Q: What surface of the target does the binder cover?

A: The target is a BrnT family toxin from Cyanophyceae. The starting nanobody covers a largely hydrophobic patch of its β-strands and reaches toward both ends of the chain. Every structure and binding effect here is computed rather than measured.

Q: Here are the sequences, each numbered sequentially, without an antibody numbering scheme.

Target: MGIKFNGFDWNQGNEQKCQKHGLIKSEIEAFFLGKLWVAPDVKHSDLEDRYLAVGRSSNGRPMFVAFTLRNYQGEILIRPISARYMHEREVTKYEEAFTKNED

Starting nanobody: QVQLVESGGGLVQAGGSLRLSCAASGRTSSLQAMGWFRQAPGKEREFVAAINIILRITYYADSVKGRFTISRDNAKNTVYLQMNSLKPEDTAVYYCAASKYVNFLGLDEEDLYWGQGTQVTVSS

Backbone model:
Amino acid sequence: MGIKFNGFDWNQGNEQKCQKHGLIKSEIEAFFLGKLWVAPDVKHSDLEDRYLAVGRSSNGRPMFVAFTLRNYQGEILIRPISARYMHEREVTKYEEAFTKNED
Amino acid sequence: QVQLVESGGGLVQAGGSLRLSCAASGRTSSLQAMGWFRQAPGKEREFVAAINIILRITYYADSVKGRFTISRDNAKNTVYLQMNSLKPEDTAVYYCAASKYVNFLGLDEEDLYWGQGTQVTVSS
Repeated sequence: MGIKFNGFDWNQGNEQKCQKHGLIKSEIEAFFLGKLWVAPDVKHSDLEDRYLAVGRSSNGRPMFVAFTLRNYQGEILIRPISARYMHEREVTKYEEAFTKNED
Repeated sequence: QVQLVESGGGLVQAGGSLRLSCAASGRTSSLQAMGWFRQAPGKEREFVAAINIILRITYYADSVKGRFTISRDNAKNTVYLQMNSLKPEDTAVYYCAASKYVNFLGLDEEDLYWGQGTQVTVSS
């Protein structure tokens, strides 16, 4: 058992932005429940910390999601900011870059 | 290859405290999470606590929540498990684990790097 997170922070703004590339809320939520590679998004962290997540959708398609965390009275919610599918080449580049740098 | 070395185990009376350490070395830049599992004699290994290195979110098993605290040294690849209010049922070999991936449900036992374990014994 781990710490449960308390779900997702959706409003009209990020729902429209995240779904404009053909992904729906349920796919984005399922993505976060799978295996993820995560990094800070230092270029977009001026007002709040932002992160990048790379992983796969429930049907195995590679996905890239920018997100932040919101803390409401000790409850941590995931707030997706943008979401899109990726080429396999893109996913491998991220994973292999970290692996190669260790060499 | 990532190598994990635990320390800080020992014998302690019920109600006491111990602090476990786990130092990671080798190819540590790809690590996304570190945590602790434990295995009592005759039982299956069970999750204890984990920390997401990037997001700094902590995860605890229900049986240790409120008594154990996981933390990480920001400048090092070292995690700590502060164990307070220890009970005889906490007696186990404690294993450090690390992962190149995360999920928000906790550590998955697949594809973990493992330490050698450190014995914790809590006497009544």

What is the predicted binding consequence of the nanobody replacement Q32→M?

A: None. In CDR1, Q32 lies against target W37 and V38 and hydrogen-bonds to the V38 backbone. Methionine keeps only the W37 contact, so that bond appears dispensable. The starting design remains the running best.

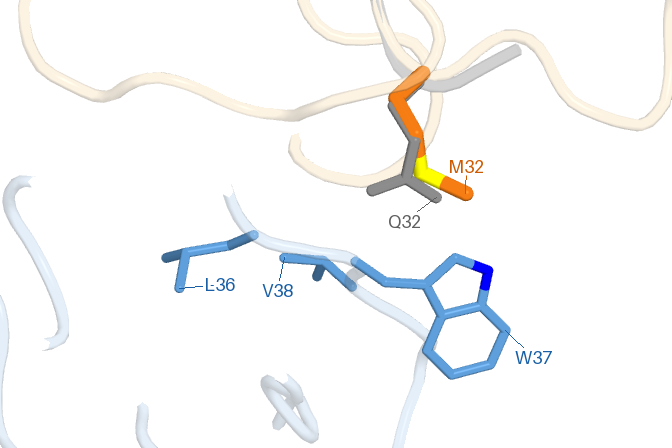
Q32→M beside target L36, W37 and V38, with the old side chain gray, the new one orange and target residues blue. Each close-up shows one of several predicted models, with close polar atoms joined by dashes; some don't hold up in repeat predictions, and the text doesn't count them.

Q: Evaluate I57→V + V102→L: is a better, worse or equivalent binder expected?

A: Equivalent. The shorter valine in CDR2 nearly loses target L69, while leucine in CDR3 keeps the backbone pairing with target L36 and adds target F5 and V38. The nanobody shifts, and gains may offset losses. Neither replacement is kept.

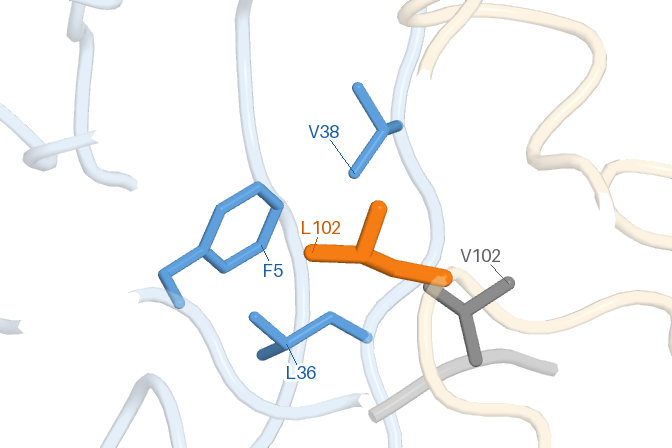
V102→L with target F5, L36 and V38.

Q: Is predicted binding lost with I57→T?

A: No, it's preserved. Threonine only grazes target L69, where isoleucine sat firmly, but binder A33, A50 and N52 pick up contacts at the target's N-terminus, which may compensate. The running best is unchanged.

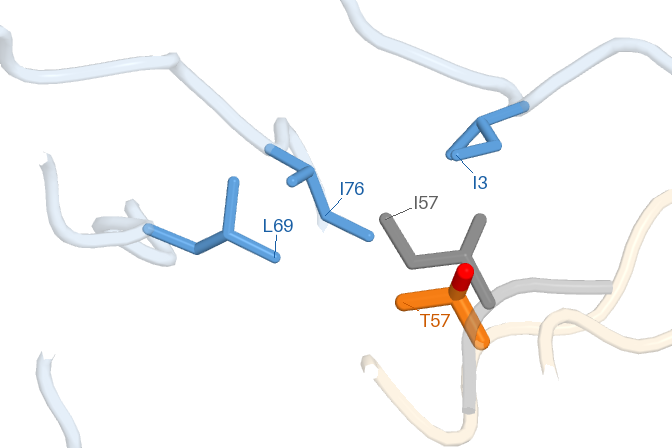
I57→T with target I3, L69 and I76.

Q: What does R27→N + I57→T + D108→F do to binding?

A: It leaves predicted binding unchanged. CDR1 gives up its salt bridge to target D103, T57 loses target L69, and F108 in CDR3 finds no steady partner. Binder F104 gains a backbone hydrogen bond with target F32, perhaps balancing the losses. Nothing carries forward.

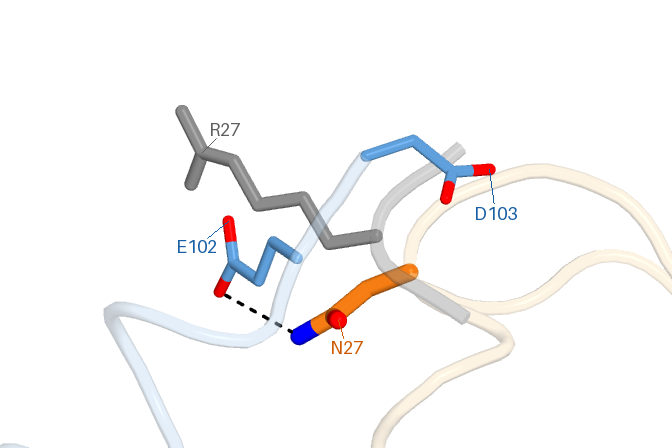
R27→N with target E102 and D103.

Q: Is binding lower or higher after V102→D + F104→D?

A: Far lower, in the prediction. Both original CDR3 residues rest on target L36, and F104 also meets target F5 and I78. The variant cannot be placed reliably and is dropped. Burying two carboxylates against this oily patch is probably costly, though their effects cannot be separated.

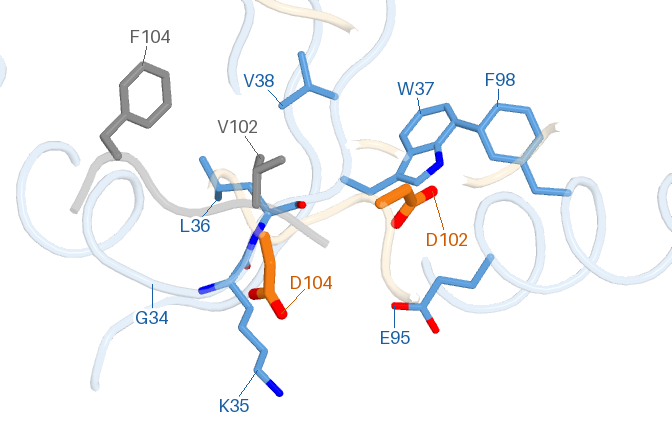
V102→D + F104→D laid onto the earlier design's pose, near target K35, L36, W37 and V38.

Q: What is the modelled consequence of T58→S?

A: None. T58 in CDR2 has no lasting contact, whereas serine pairs its backbone with target I3 in a shifted pose. Binder K65 also approaches target K4, and repulsion between these like charges may cancel the gain. The starting design stays.

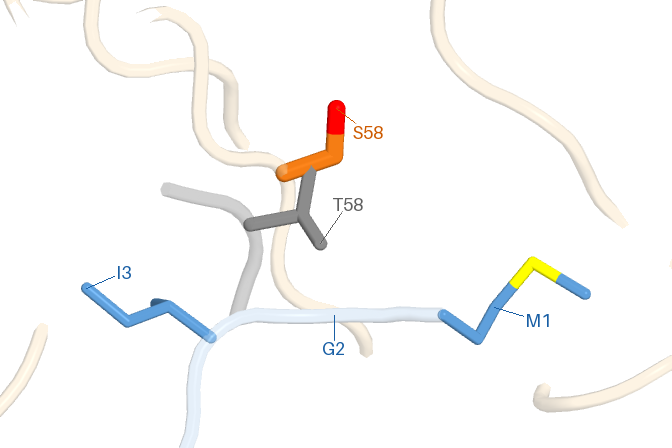
T58→S with target M1, G2 and I3.

Q: Does N103→H make a better, worse or equivalent binder?

A: A better one, as predicted. N103 in CDR3 only brushes target L33 and G34, while histidine settles against target K35. Its ring plausibly offers more contact surface, outweighing a lost contact between framework F47 and target M1. This becomes the running best.

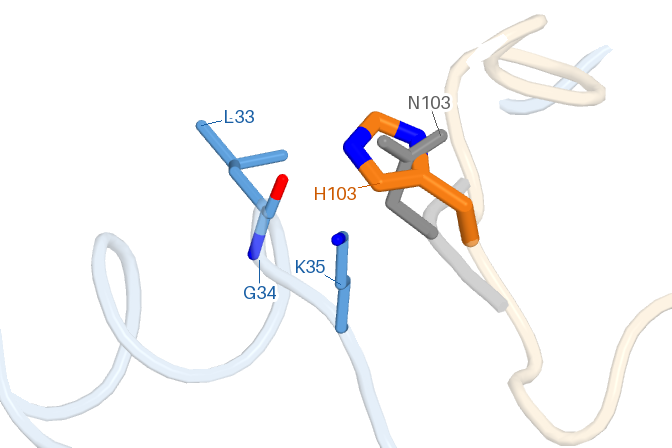
N103→H with target L33, G34 and K35.

Q: Is binding lost with R27→F + Y101→F?

A: No, it's predicted to hold. Position 27 loses target E102 and D103, again suggesting that its grip on the acidic tail matters little. In CDR3, F101 keeps target K35 and trades target L36 for F98. Neither replacement is adopted.

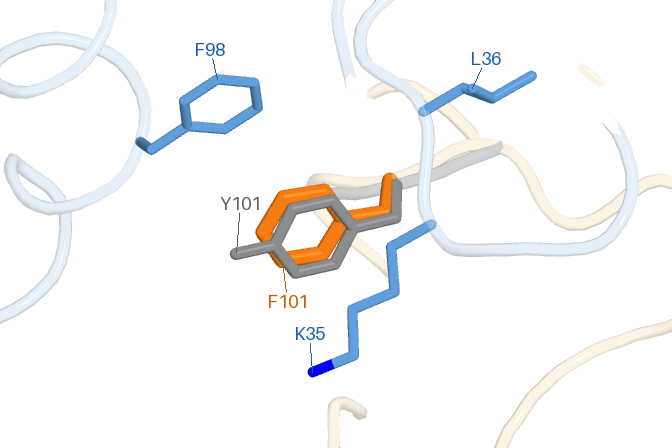
Y101→F with target K35, L36 and F98.

Q: Explain what I54→W does to binding.

A: It impairs predicted binding. I54 in CDR2 fits among target V38, A39, P40 and Y51. Tryptophan retains only P40, and binder Y101 loses target L36. The indole seems too bulky for this spot, so isoleucine stays.

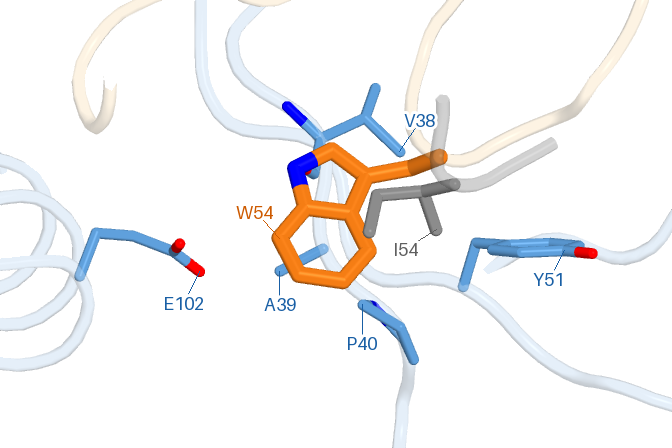
I54→W with target V38, A39, P40 and Y51.

Q: Is expected binding lower or higher after Y101→L + V102→Y?

A: Lower. L101 holds target K35 but exchanges target L36 for F98. Like valine, Y102 pairs with the target L36 backbone and touches target V38. These contacts do not explain the decline, though a missing ring at 101 or extra bulk at 102 could. The pair is discarded.

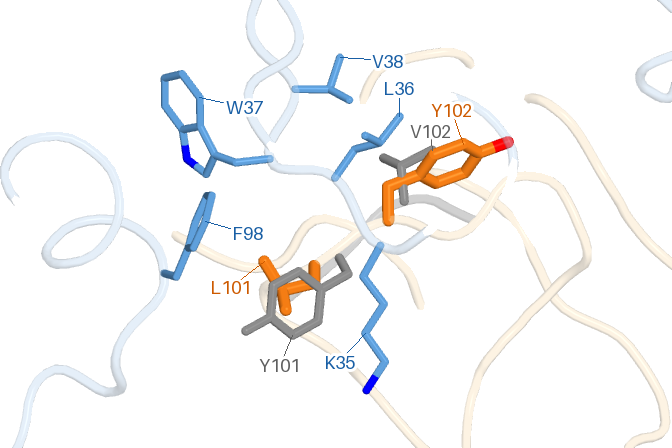
Y101→L + V102→Y with target K35, L36, V38 and F98.

Q: Give a verdict on the predicted consequence of Y59→M + K100→T + V102→A.

A: Improvement. In CDR3, position 100 exchanges a salt bridge to target E102 and a hydrogen bond to target F98 for a backbone hydrogen bond to target W37. A102 keeps its backbone pairing and now touches target L36 as well as V38. In CDR2, M59 skims target I3 and F5, where tyrosine had no steady contact.

The pose shifts: binder Y101 gains target W37, binder H103 bonds to the backbone of target F32 and G34, and binder F104 loses its packing. Smaller side chains may let CDR3 settle along the strand, but no single replacement can take the credit. All three enter the running best.

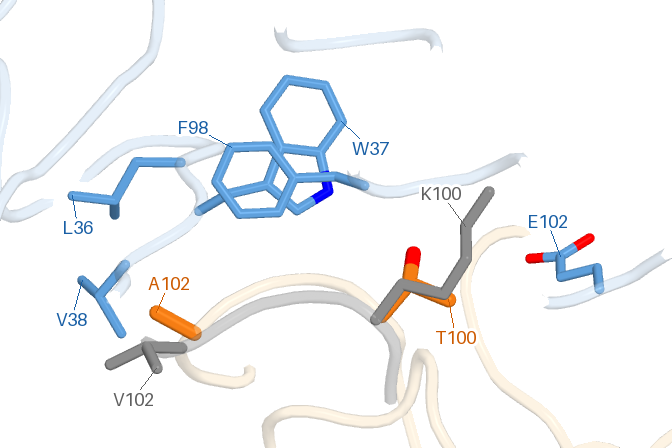
K100→T + V102→A with target L36, W37, V38, F98 and E102.

Q: Evaluate L55→Y + Y101→Q: better, worse or equivalent?

A: Far worse, by prediction, with no dependable binding pose. L55 in CDR2 had nestled among target V38, Y51, F67 and L69, while Y101 covered target K35 through W37. Crowding that pocket, removing the ring at 101, or both could be responsible. The running best stands.

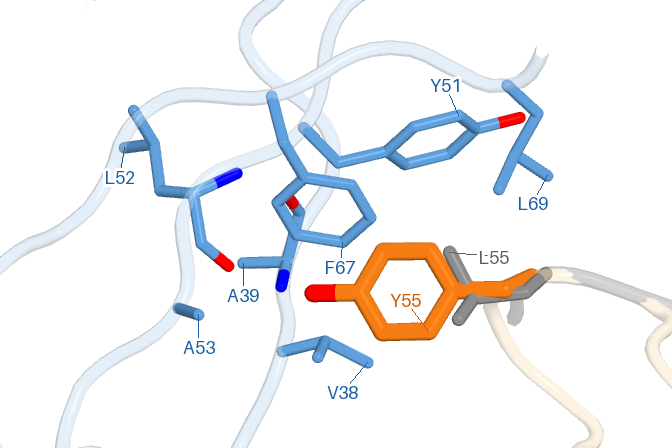
L55→Y laid onto the earlier design's pose, near target V38, Y51, F67 and L69.

Q: Is binding lost with L55→W + L107→D?

A: Yes, predicted binding falls sharply, and the nanobody's placement becomes uncertain. Tryptophan may overfill the pocket that holds L55. In CDR3, L107 had leaned on target K35, and aspartate, despite its complementary charge, may be a poor substitute against lysine's hydrocarbon stem. Both are rejected.

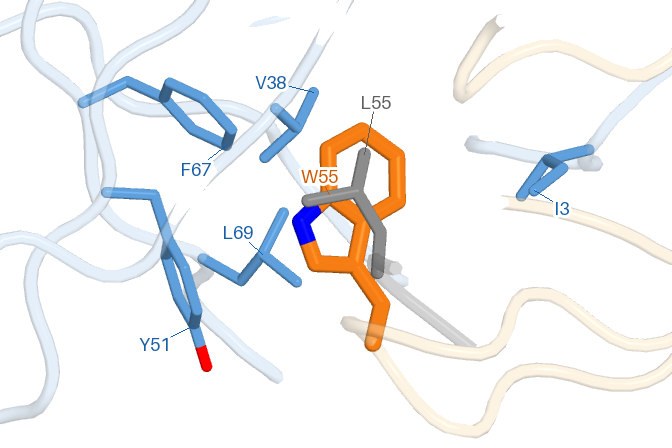
L55→W with target V38, Y51, F67 and L69.

Q: What does L105→R + L112→I do to binding?

A: It enhances modelled binding. In CDR3, arginine keeps leucine's contact with target L33 and adds a hydrogen bond to its backbone, while binder D108 gains a salt bridge with target K35. Position 112 has no steady contact before or after, making R105 the likelier contributor, although this round does not isolate it. Both carry forward.

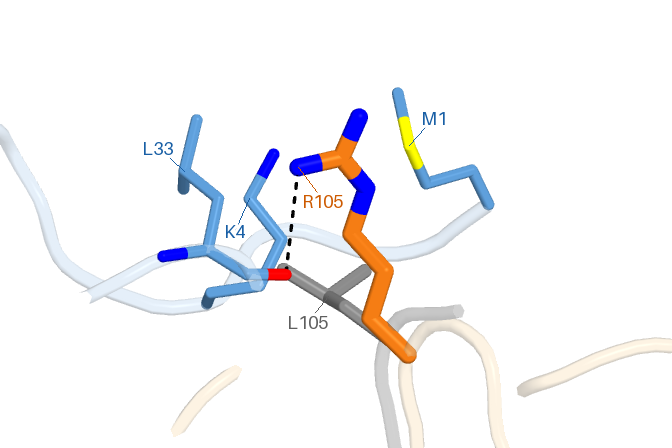
L105→R with target M1, K4 and L33.

Q: Is binding lower or higher after L55→R + T100→I?

A: Far lower, as computed, and no convincing pose emerges. T100 had only light contact with target W37 and F98, whereas L55 was surrounded by target F5, V38, Y51, F67 and L69. A long, charged side chain in that hydrophobic pocket is the more plausible cause. Neither is retained.

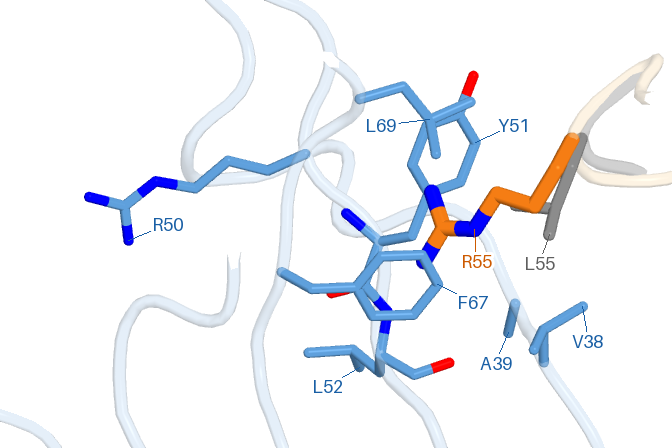
L55→R laid onto the earlier design's pose, near target V38, Y51, F67 and L69.

Q: What is the expected consequence of S30→K + D108→T?

A: Improvement. S30 in CDR1 hardly reaches target F98, but the longer lysine lies along target F98 and K100 and hydrogen-bonds to the backbone of target A97. Binder M59 also gains target F5. These additions apparently outweigh the losses, which include position 108's salt bridge to target K35. The pair joins the running best.

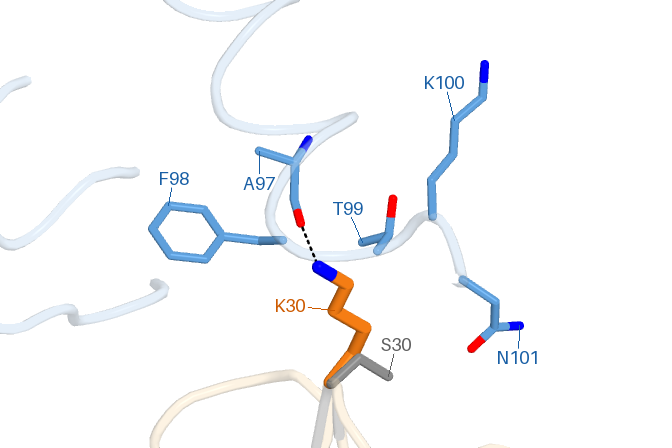
S30→K with target A97, F98 and K100.

Q: Is Y101→F + R105→Y a better, worse or equivalent binder?

A: Worse, in the prediction. F101 touches the same residues as tyrosine did. Y105 exchanges target K4 for G2 and loses arginine's hydrogen bond to target L33, while binder I57 loses target L69 and I76. Those losses may explain the decline, but the missing hydroxyl at 101 could contribute. The running best holds.

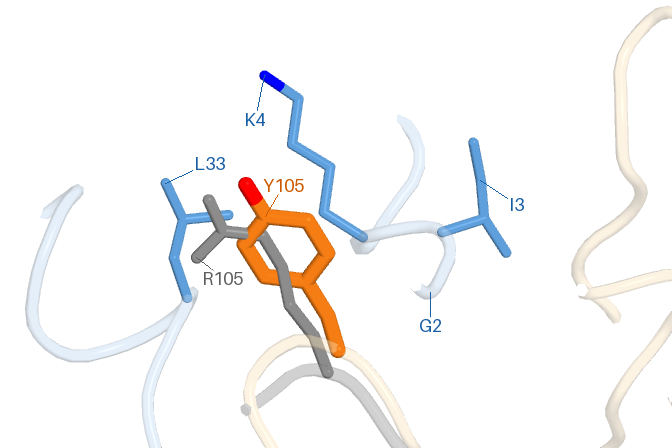
R105→Y with target G2, I3, K4 and L33.

Q: Is binding lost with K30→S + Y101→F?

A: Yes, predicted binding declines. Serine gives up the bond to target A97 and most of lysine's packing, and CDR2 loses contacts too. F101 still covers target K35 through W37. This suggests that K30 matters, although Y101→F, tolerated in an earlier pairing, may cost something here. Neither is kept.

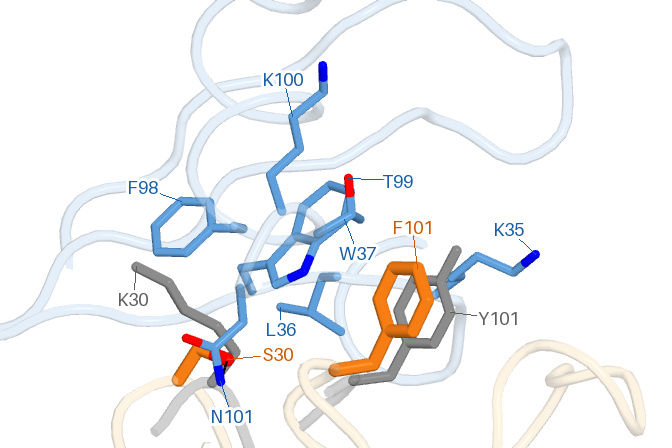
K30→S + Y101→F with target K35, L36, W37, F98 and K100.

Q: Which design is best overall?

A: The one carrying S30→K + Y59→M + K100→T + V102→A + N103→H + L105→R + D108→T + L112→I. It is predicted to bind far better than the start, with a confidently modelled interface.

Its sequence: QVQLVESGGGLVQAGGSLRLSCAASGRTSKLQAMGWFRQAPGKEREFVAAINIILRITMYADSVKGRFTISRDNAKNTVYLQMNSLKPEDTAVYYCAASTYAHFRGLTEEDIYWGQGTQVTVSS

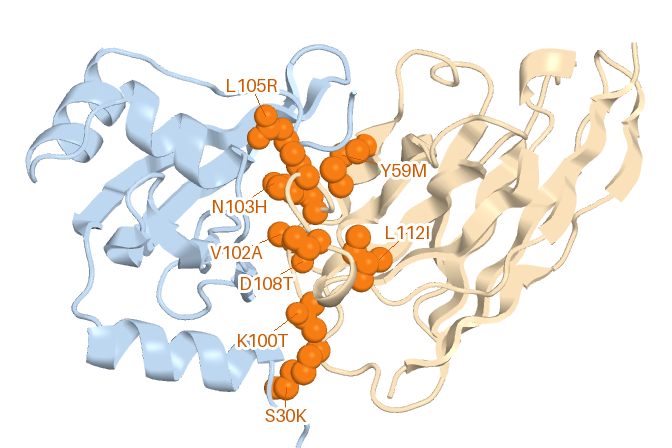
The final complex, with the target pale blue, the binder pale orange and side chains that differ from the start as orange spheres.

Q: What does this target want from a binder?

A: The predictions favor medium-sized aliphatic side chains in CDR2: I54 against target V38 through P40 and Y51, and L55 in the pocket lined by target Y51, F67 and L69. In CDR3, they favor Y101 across target K35 through W37, beside a small residue at 102 whose backbone pairs with target L36.

Around that core, they favor side chains that both make packing contacts and hydrogen-bond to the target's backbone: H103 to target F32, R105 to target L33, and K30 to target A97. Of these, only H103 is tested alone. Salt bridges from binder positions 27, 100 and 108 appear expendable.

The predictions argue against tryptophan at 54. From combined replacements, and so less certainly, they also disfavor large rings or charge at 55, removing the ring at 101, and aspartate at 102, 104 or 107.